The surface that the binder covered was almost entirely helical. Its middle was greasy, lined with leucine, methionine, alanine, valine and phenylalanine side chains, and its rim was crowded with charge: many arginines, with several glutamates and a lysine among them. A good partner therefore had to fill the oily grooves while finding suitable company for the charges around them. The target was the nucleotidyltransferase domain-containing protein from a Latescibacteria bacterium, and the binder was a minibinder of 81 residues folded as three helices. Both the complexes and the effects described here came out of a structure prediction model, not an experiment, and real binding could differ.

Target sequence: MNKELKEIVEHRRIALAYLFGSRVKGKVGDLSDYDVAVLVDGGVPYQFKYQLAYELRKALNTERVDLVILNSAPIELAYNIISTGRLIYQRSVYDRVEFEANTMSKYFDYLPVLRKQREEILKESNYERRIQRGREALRQAERMLREIRTSKGKKT

Starting binder sequence: SKEKLRKIVKKPEKVANNTLDTFYDSILVNKDQYEAIKNFLKDSFDYTYESVENGASESEILDQLILIMKGFILILRLFLQ

In the starting complex, the binder's third helix made the most contacts. Its Ile75 and Phe79 lay against the target's Phe108, while Ile73, Leu76 and Leu80 met Leu138. The first helix ran beside target residues from Arg130 to Ile148, and the second faced the stretch from Val93 to Phe108. Each step below changed the best design so far, called the incumbent.

The first step carried the mutation p.Tyr47Phe, near the end of the binder's second helix, where Tyr47 packed against the target's Val93. Predicted affinity held level, and the incumbent stayed as it was. Phe47 kept the contact with Val93. The two side chains differ only by a hydroxyl, and the ring was probably what mattered to this neighbor.

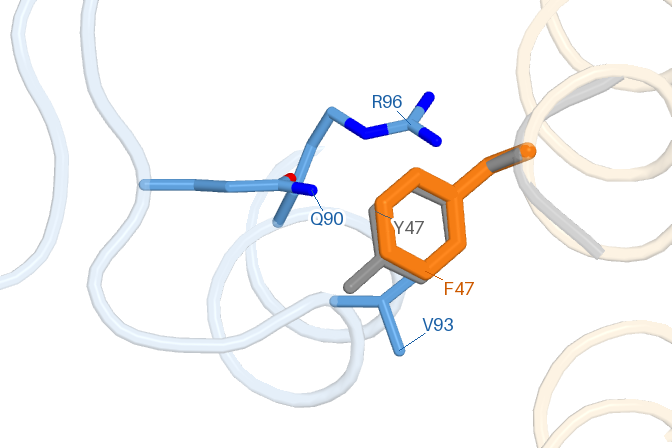
Close-up of p.Tyr47Phe with the target's Gln90, Val93 and Arg96; the old side chain is gray, the new one orange and the target's residues blue. Throughout, dashed lines are the polar contacts of just the one model drawn; the text goes by what most predictions agree on, which may be fewer bonds.

Next came p.Asp43Lys/p.Met69Leu. On the second helix, Asp43 formed a salt bridge with the target's Arg96; on the third, Met69 packed against Ala141, Met144 and Leu145. The double mutant was superior by the score, with predicted affinity rising plainly, and it became the incumbent. Lys43 now sat near Arg96, a like charge, but paired with Glu100 instead. Leu69 kept Met144 and Leu145 and lost Ala141. The new pairing with Glu100 may have helped, but this step alone could not say which mutation mattered.

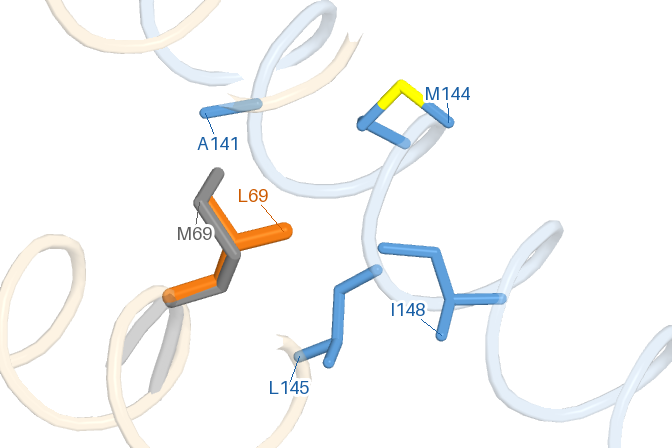
Close-up of p.Met69Leu with the target's Ala141, Met144, Leu145 and Ile148.

The following step was p.Asp25Glu, on the first helix, at a residue with no lasting contact to the target. By the score the variant was neither superior nor inferior, so the incumbent was kept. Glu25 found no steady partner either. The mutation kept the negative charge and added only a little length, which probably left the interface much as it had been.

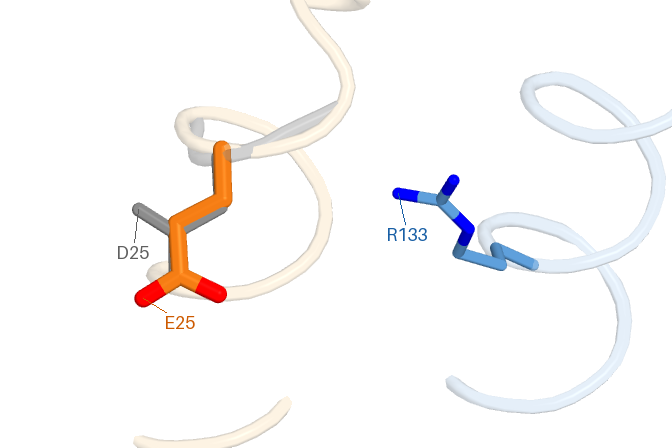
Close-up of p.Asp25Glu with the target's Arg133.

Then p.Leu69Met put the original methionine back on the third helix, while Lys43 remained. Leu69 had been touching the target's Met144 and Leu145. Predicted affinity barely moved, and the incumbent, with Leu69, was retained. Met69 regained Ala141 alongside the other two. Both side chains are greasy and similar in size, so either probably suited this patch. The result also separated the earlier pair: with Lys43 alone performing about as well as the two together, most of that predicted gain appeared to belong to position 43.

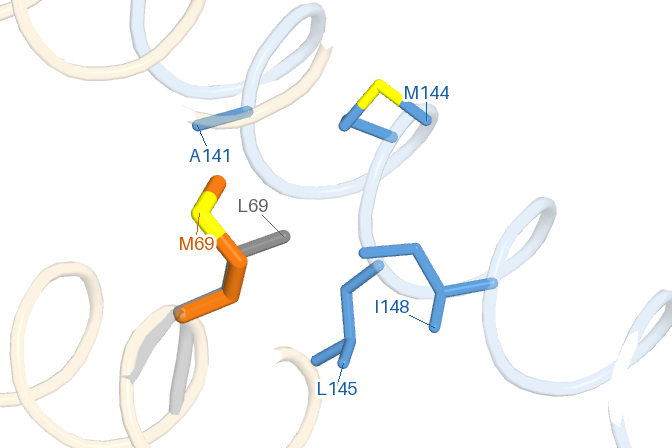
Close-up of p.Leu69Met with the target's Ala141, Met144, Leu145 and Ile148.

Another step joined p.Phe23Leu/p.Ile37Lys. Phe23, on the first helix, packed against the target's Gly134 and Leu138; Ile37, on the second, lay against Met104 and Phe108. The pair was far inferior by the score, a large fall in predicted affinity, and was dropped. Leu23 kept only Gly134, Lys37 had no steady contact, and the whole binder settled differently on the target. Placing a charged lysine where isoleucine had met two greasy residues was a likely contributor, but the two mutations were never separated.

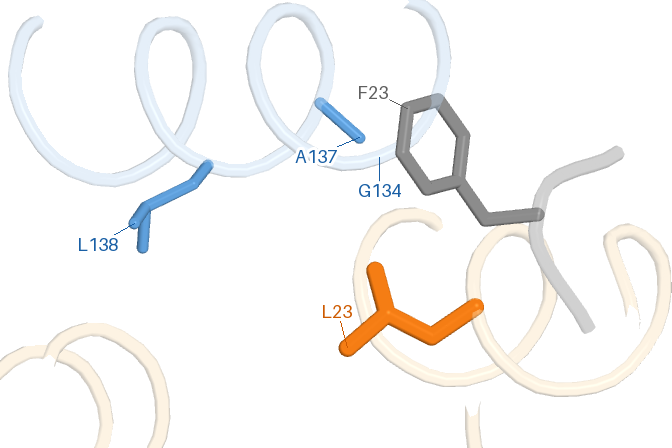
Close-up of p.Phe23Leu with the target's Gly134, Ala137 and Leu138.

The step after that was p.Ser44Gln, on the second helix beside Lys43. Ser44 only grazed the target's Arg96 and Val97. This variant was superior by the score, a plain rise in predicted affinity, and it became the new incumbent. Gln44 hydrogen-bonded to both Arg96 and Glu100, and the neighboring Lys43 now bonded to the backbone of Ile82. Glutamine is longer than serine and still polar, which probably let it serve the two charged residues that serine had hardly met.

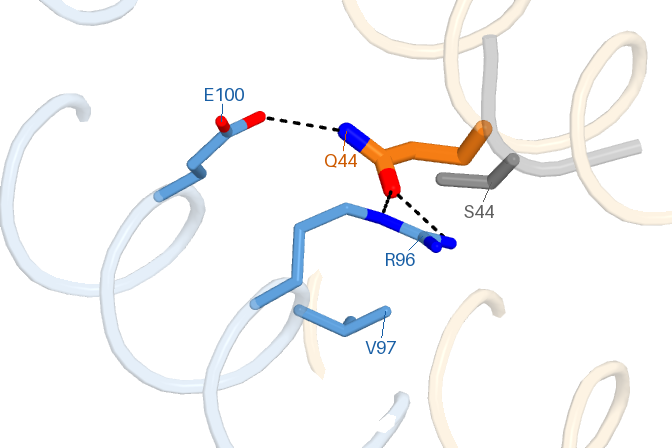
Close-up of p.Ser44Gln with the target's Arg96, Val97 and Glu100.

With Gln44 in place, the next step combined p.Gly71Asp/p.Leu80Pro on the third helix. Gly71 made only slight contact with the target's Ala101, whereas Leu80, near the end of the chain, packed against Gly134, Arg135 and Leu138. Predicted affinity fell steeply, and the incumbent stood. The binder shifted on the surface: Asp71 formed a salt bridge with the target's Lys49, and Pro80 touched Ile131 in place of leucine's three neighbors. Proline fits poorly within a helix, which may have contributed, though the share of each mutation remained unknown.

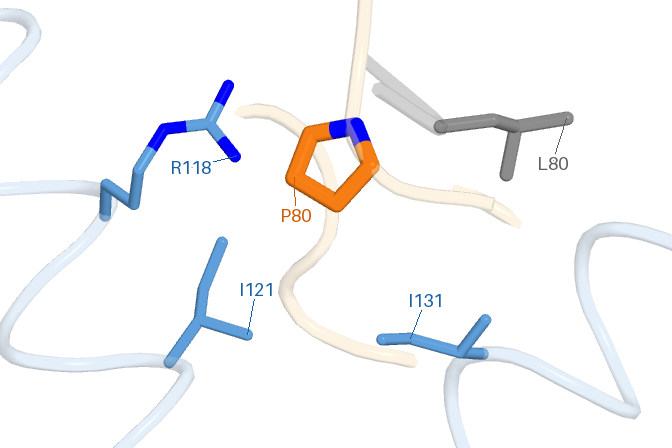
Close-up of p.Leu80Pro, with the old binder laid onto the new pose and the target's Arg118, Ile121 and Ile131 drawn.

A single mutation, p.Phe79His, followed close by. Phe79 packed against the target's Phe108 and Leu114. The variant was far inferior by the score and was not carried forward. His79 still reached Leu114 but no longer packed against Phe108. Histidine is smaller and more polar than phenylalanine, so it was probably a poorer match for this oily site.

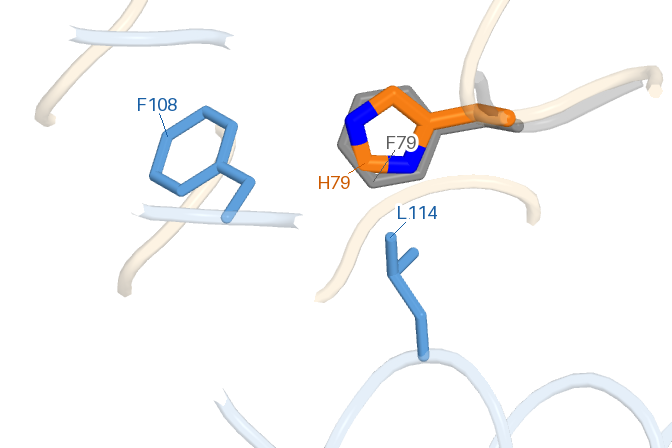
Close-up of p.Phe79His with the target's Phe108 and Leu114.

In the loop after the first helix, p.Ile27Lys came next. Ile27 packed against the target's Arg130 and also held it through a backbone hydrogen bond. Predicted affinity was essentially unchanged, and Ile27 stayed. Lys27 still lay against Arg130, though the backbone bond was gone. The like charges might have been expected to cost something, but any such cost did not show in the ranking.

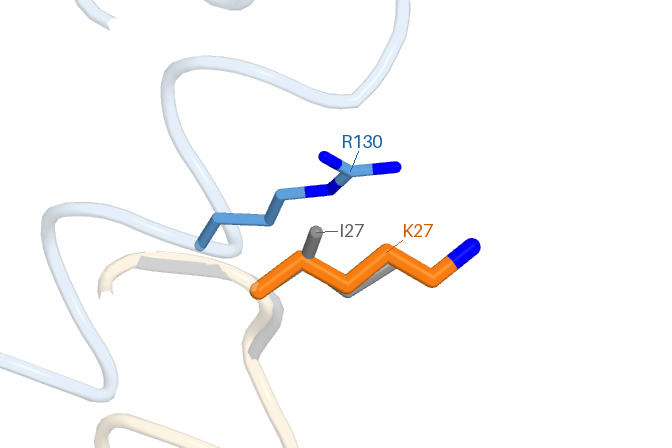
Close-up of p.Ile27Lys with the target's Arg130.

The same loop position changed again in p.Ile27Glu/p.Leu74Lys. Ile27 had the contacts just described, and Leu74, on the third helix, packed against the target's Asn102 and Ser105. The pair came out level with the incumbent, which was kept. Glu27 retained the backbone bond and added a salt bridge to Arg130, while Lys74 exchanged its packing for a hydrogen bond to Asn102. Polar side chains seemed acceptable beside these polar neighbors, although a gain at one position could have hidden a loss at the other.

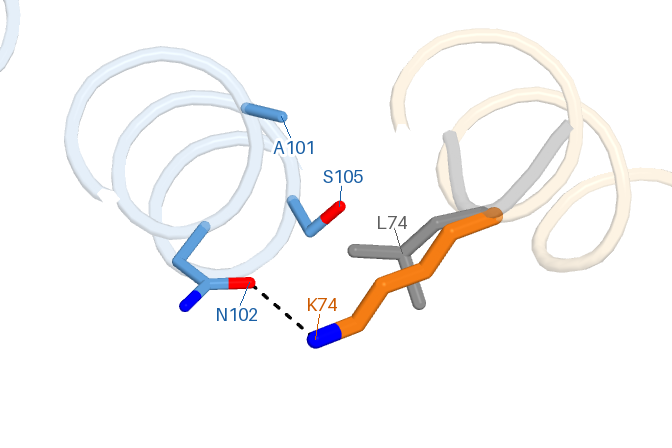
Close-up of p.Leu74Lys with the target's Ala101, Asn102 and Ser105.

Next, p.Asn17Tyr altered a first-helix residue that had no steady contact with the target. No real change in predicted affinity followed, and the incumbent remained. Tyr17 was also without a partner; a large aromatic ring probably offers little where there is no target surface to meet.

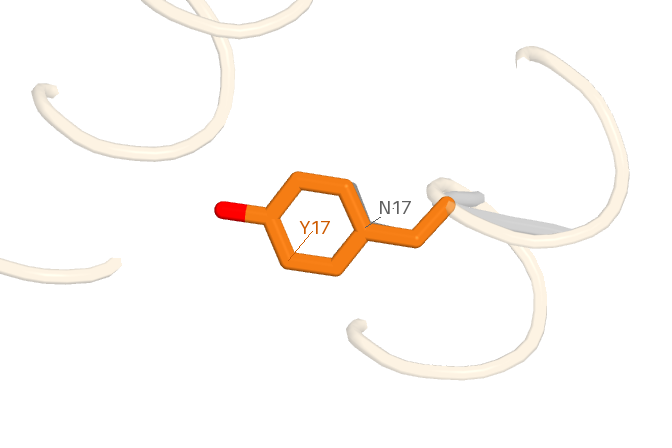
Close-up of p.Asn17Tyr, where no target residue is close enough to be drawn.

On the third helix, p.Ile73Glu replaced an isoleucine that packed against the target's Leu138, Ala141 and Glu142. By the score the two designs were about equal, so Ile73 was kept. Glu73 held on to Leu138 but now sat near Glu142, a like charge. That looked unfavorable on paper, and the contacts did not explain why the prediction was indifferent to it.

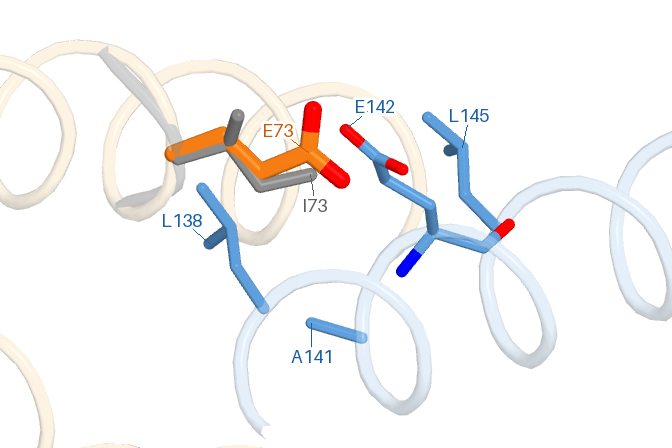
Close-up of p.Ile73Glu with the target's Leu138, Ala141, Glu142 and Leu145.

A gentler-looking mutation, p.Ile68Met, came after it on the same helix. Ile68 had only a marginal contact with the target's Val97. The variant was inferior by the score, a plain drop in predicted affinity, and was set aside. Met68 touched Val97 just as lightly, while backbone bonds from the binder's Ser26 and Ile27 to Arg130 disappeared. The direct contacts gave no clear reason for the drop.

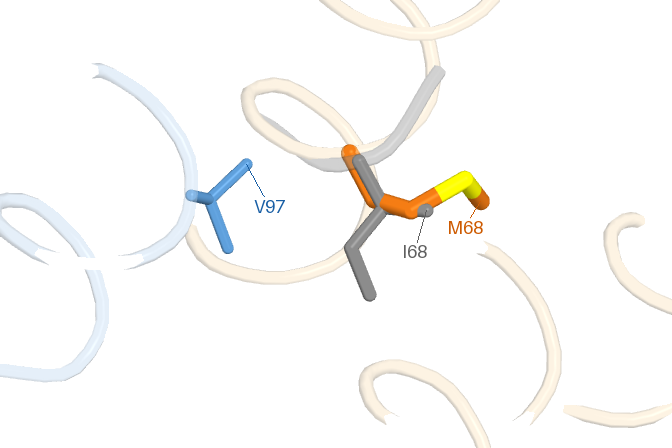
Close-up of p.Ile68Met with the target's Val97.

Attention returned to the second helix with p.Lys43Val. In the incumbent, Lys43 hydrogen-bonded to the backbone of the target's Ile82. Predicted affinity fell by a large margin, and Lys43 stayed. Val43 merely brushed Arg96. Valine is short and uncharged and cannot make the hydrogen bond that lysine's side chain made, a likely part of the loss.

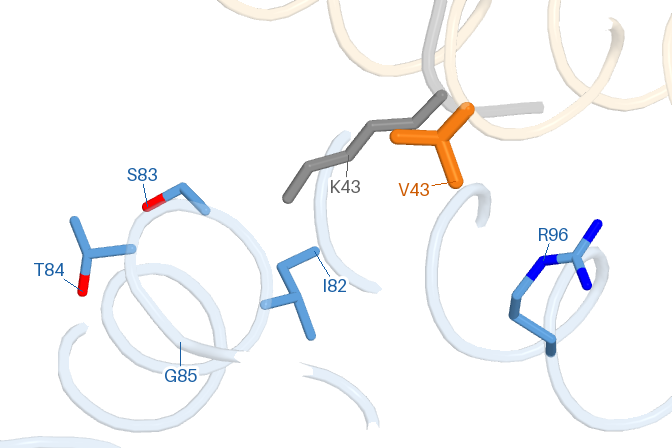
Close-up of p.Lys43Val with the target's Ile82, Ser83, Thr84, Gly85 and Arg96.

Two mutations on the binder's last stretch followed, p.Leu67Asp/p.Gln81Lys. Leu67 packed against the target's Val93, Tyr94 and Val97, and Gln81, at the very end, against Arg118. The pair ranked level with the incumbent, which was not replaced. Asp67 kept Tyr94 and Val97 but lost Val93; Lys81 had only a faint contact with Arg118, whose charge it shares. The contacts did not explain why these apparent losses cost nothing overall.

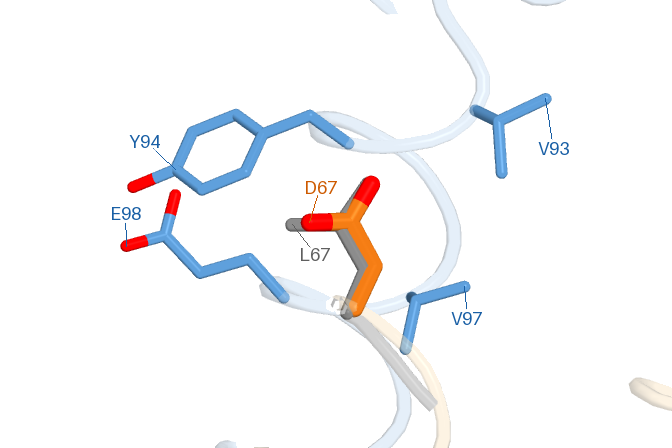
Close-up of p.Leu67Asp with the target's Val93, Tyr94, Val97 and Glu98.

Position 47 came up again in p.Thr22Val/p.Tyr47Phe. Thr22, on the first helix, packed against the target's Ala137, and Tyr47 now lay against Arg96. Predicted affinity stayed flat, and so did the incumbent. Val22 kept Ala137 and added Arg133; Phe47 kept Arg96 and added Leu87. As before, removing the tyrosine hydroxyl seemed to matter little.

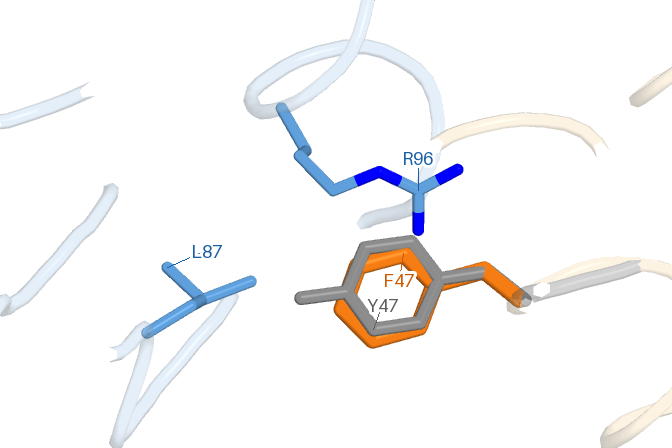
Close-up of p.Tyr47Phe with the target's Leu87 and Arg96.

Finally, p.Lys43Leu put another greasy side chain in place of the lysine bonded to Ile82's backbone. It was inferior by the score, a plain fall though a smaller one than valine's, and Lys43 was kept. Leu43 hardly touched Ile82. Like valine, leucine cannot make lysine's hydrogen bond, which again probably counted against it.

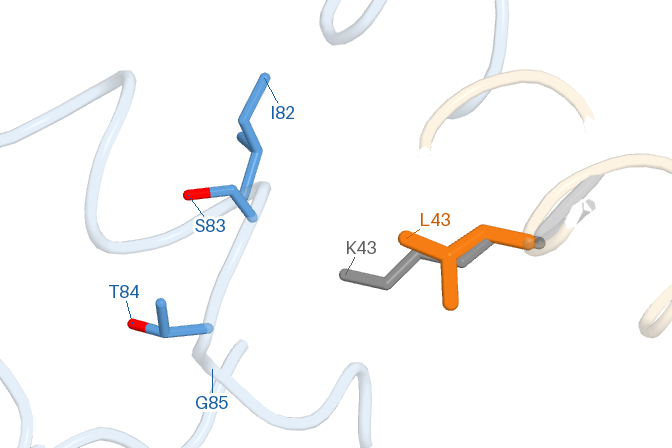
Close-up of p.Lys43Leu with the target's Ile82, Ser83, Thr84 and Gly85.

The best design overall was the incumbent created by p.Ser44Gln, which differed from the start by Lys43, Gln44 and Leu69. It was far superior to the starting design by the score.

Final binder sequence: SKEKLRKIVKKPEKVANNTLDTFYDSILVNKDQYEAIKNFLKKQFDYTYESVENGASESEILDQLILILKGFILILRLFLQ

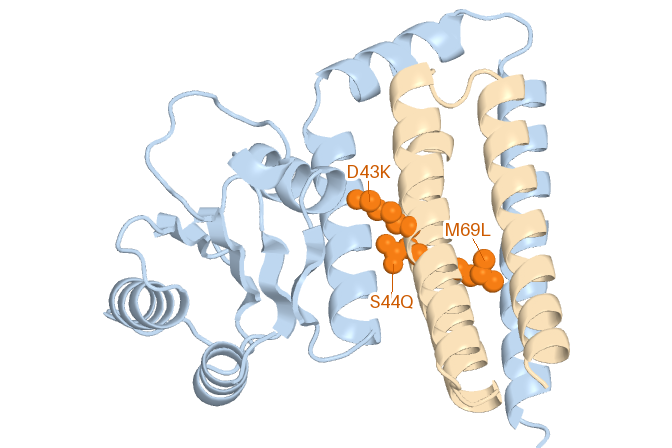
The whole final complex, with the target in pale blue, the binder in pale orange and the side chains that differ from the start as orange spheres.

Taken together, the predictions favored a binder that was polar where its second helix met the target's charged rim and greasy where its third helix met the oily grooves. Position 43 wanted a lysine, able to pair with Glu100 or bond to Ile82's backbone; valine and leucine both lost out there. The original aspartate also looked weaker, even though it paired with Arg96, and the contacts did not fully explain that. Next to it, position 44 favored a long polar side chain such as glutamine, within reach of both Arg96 and Glu100.

Position 79 called for a large, greasy aromatic side chain against Phe108 and Leu114, and histidine was a poor substitute. Position 69 accepted either leucine or methionine. Phe23, Ile37 and Leu80 were best left alone, but with less certainty, because each changed alongside another residue in a pair that failed badly. Ile68 was also worth keeping, for reasons the contacts left open.

Other positions were forgiving. Position 47 took tyrosine or phenylalanine, position 27 tolerated lysine, and position 73 tolerated glutamate. Positions 17 and 25, away from the target, offered little to gain from the mutations seen. The tolerance at 22, 67, 74 and 81 was less certain, since those mutations were seen only in pairs. What the predictions advised against most clearly was giving up lysine's polar reach at 43 or the greasy aromatic ring at 79.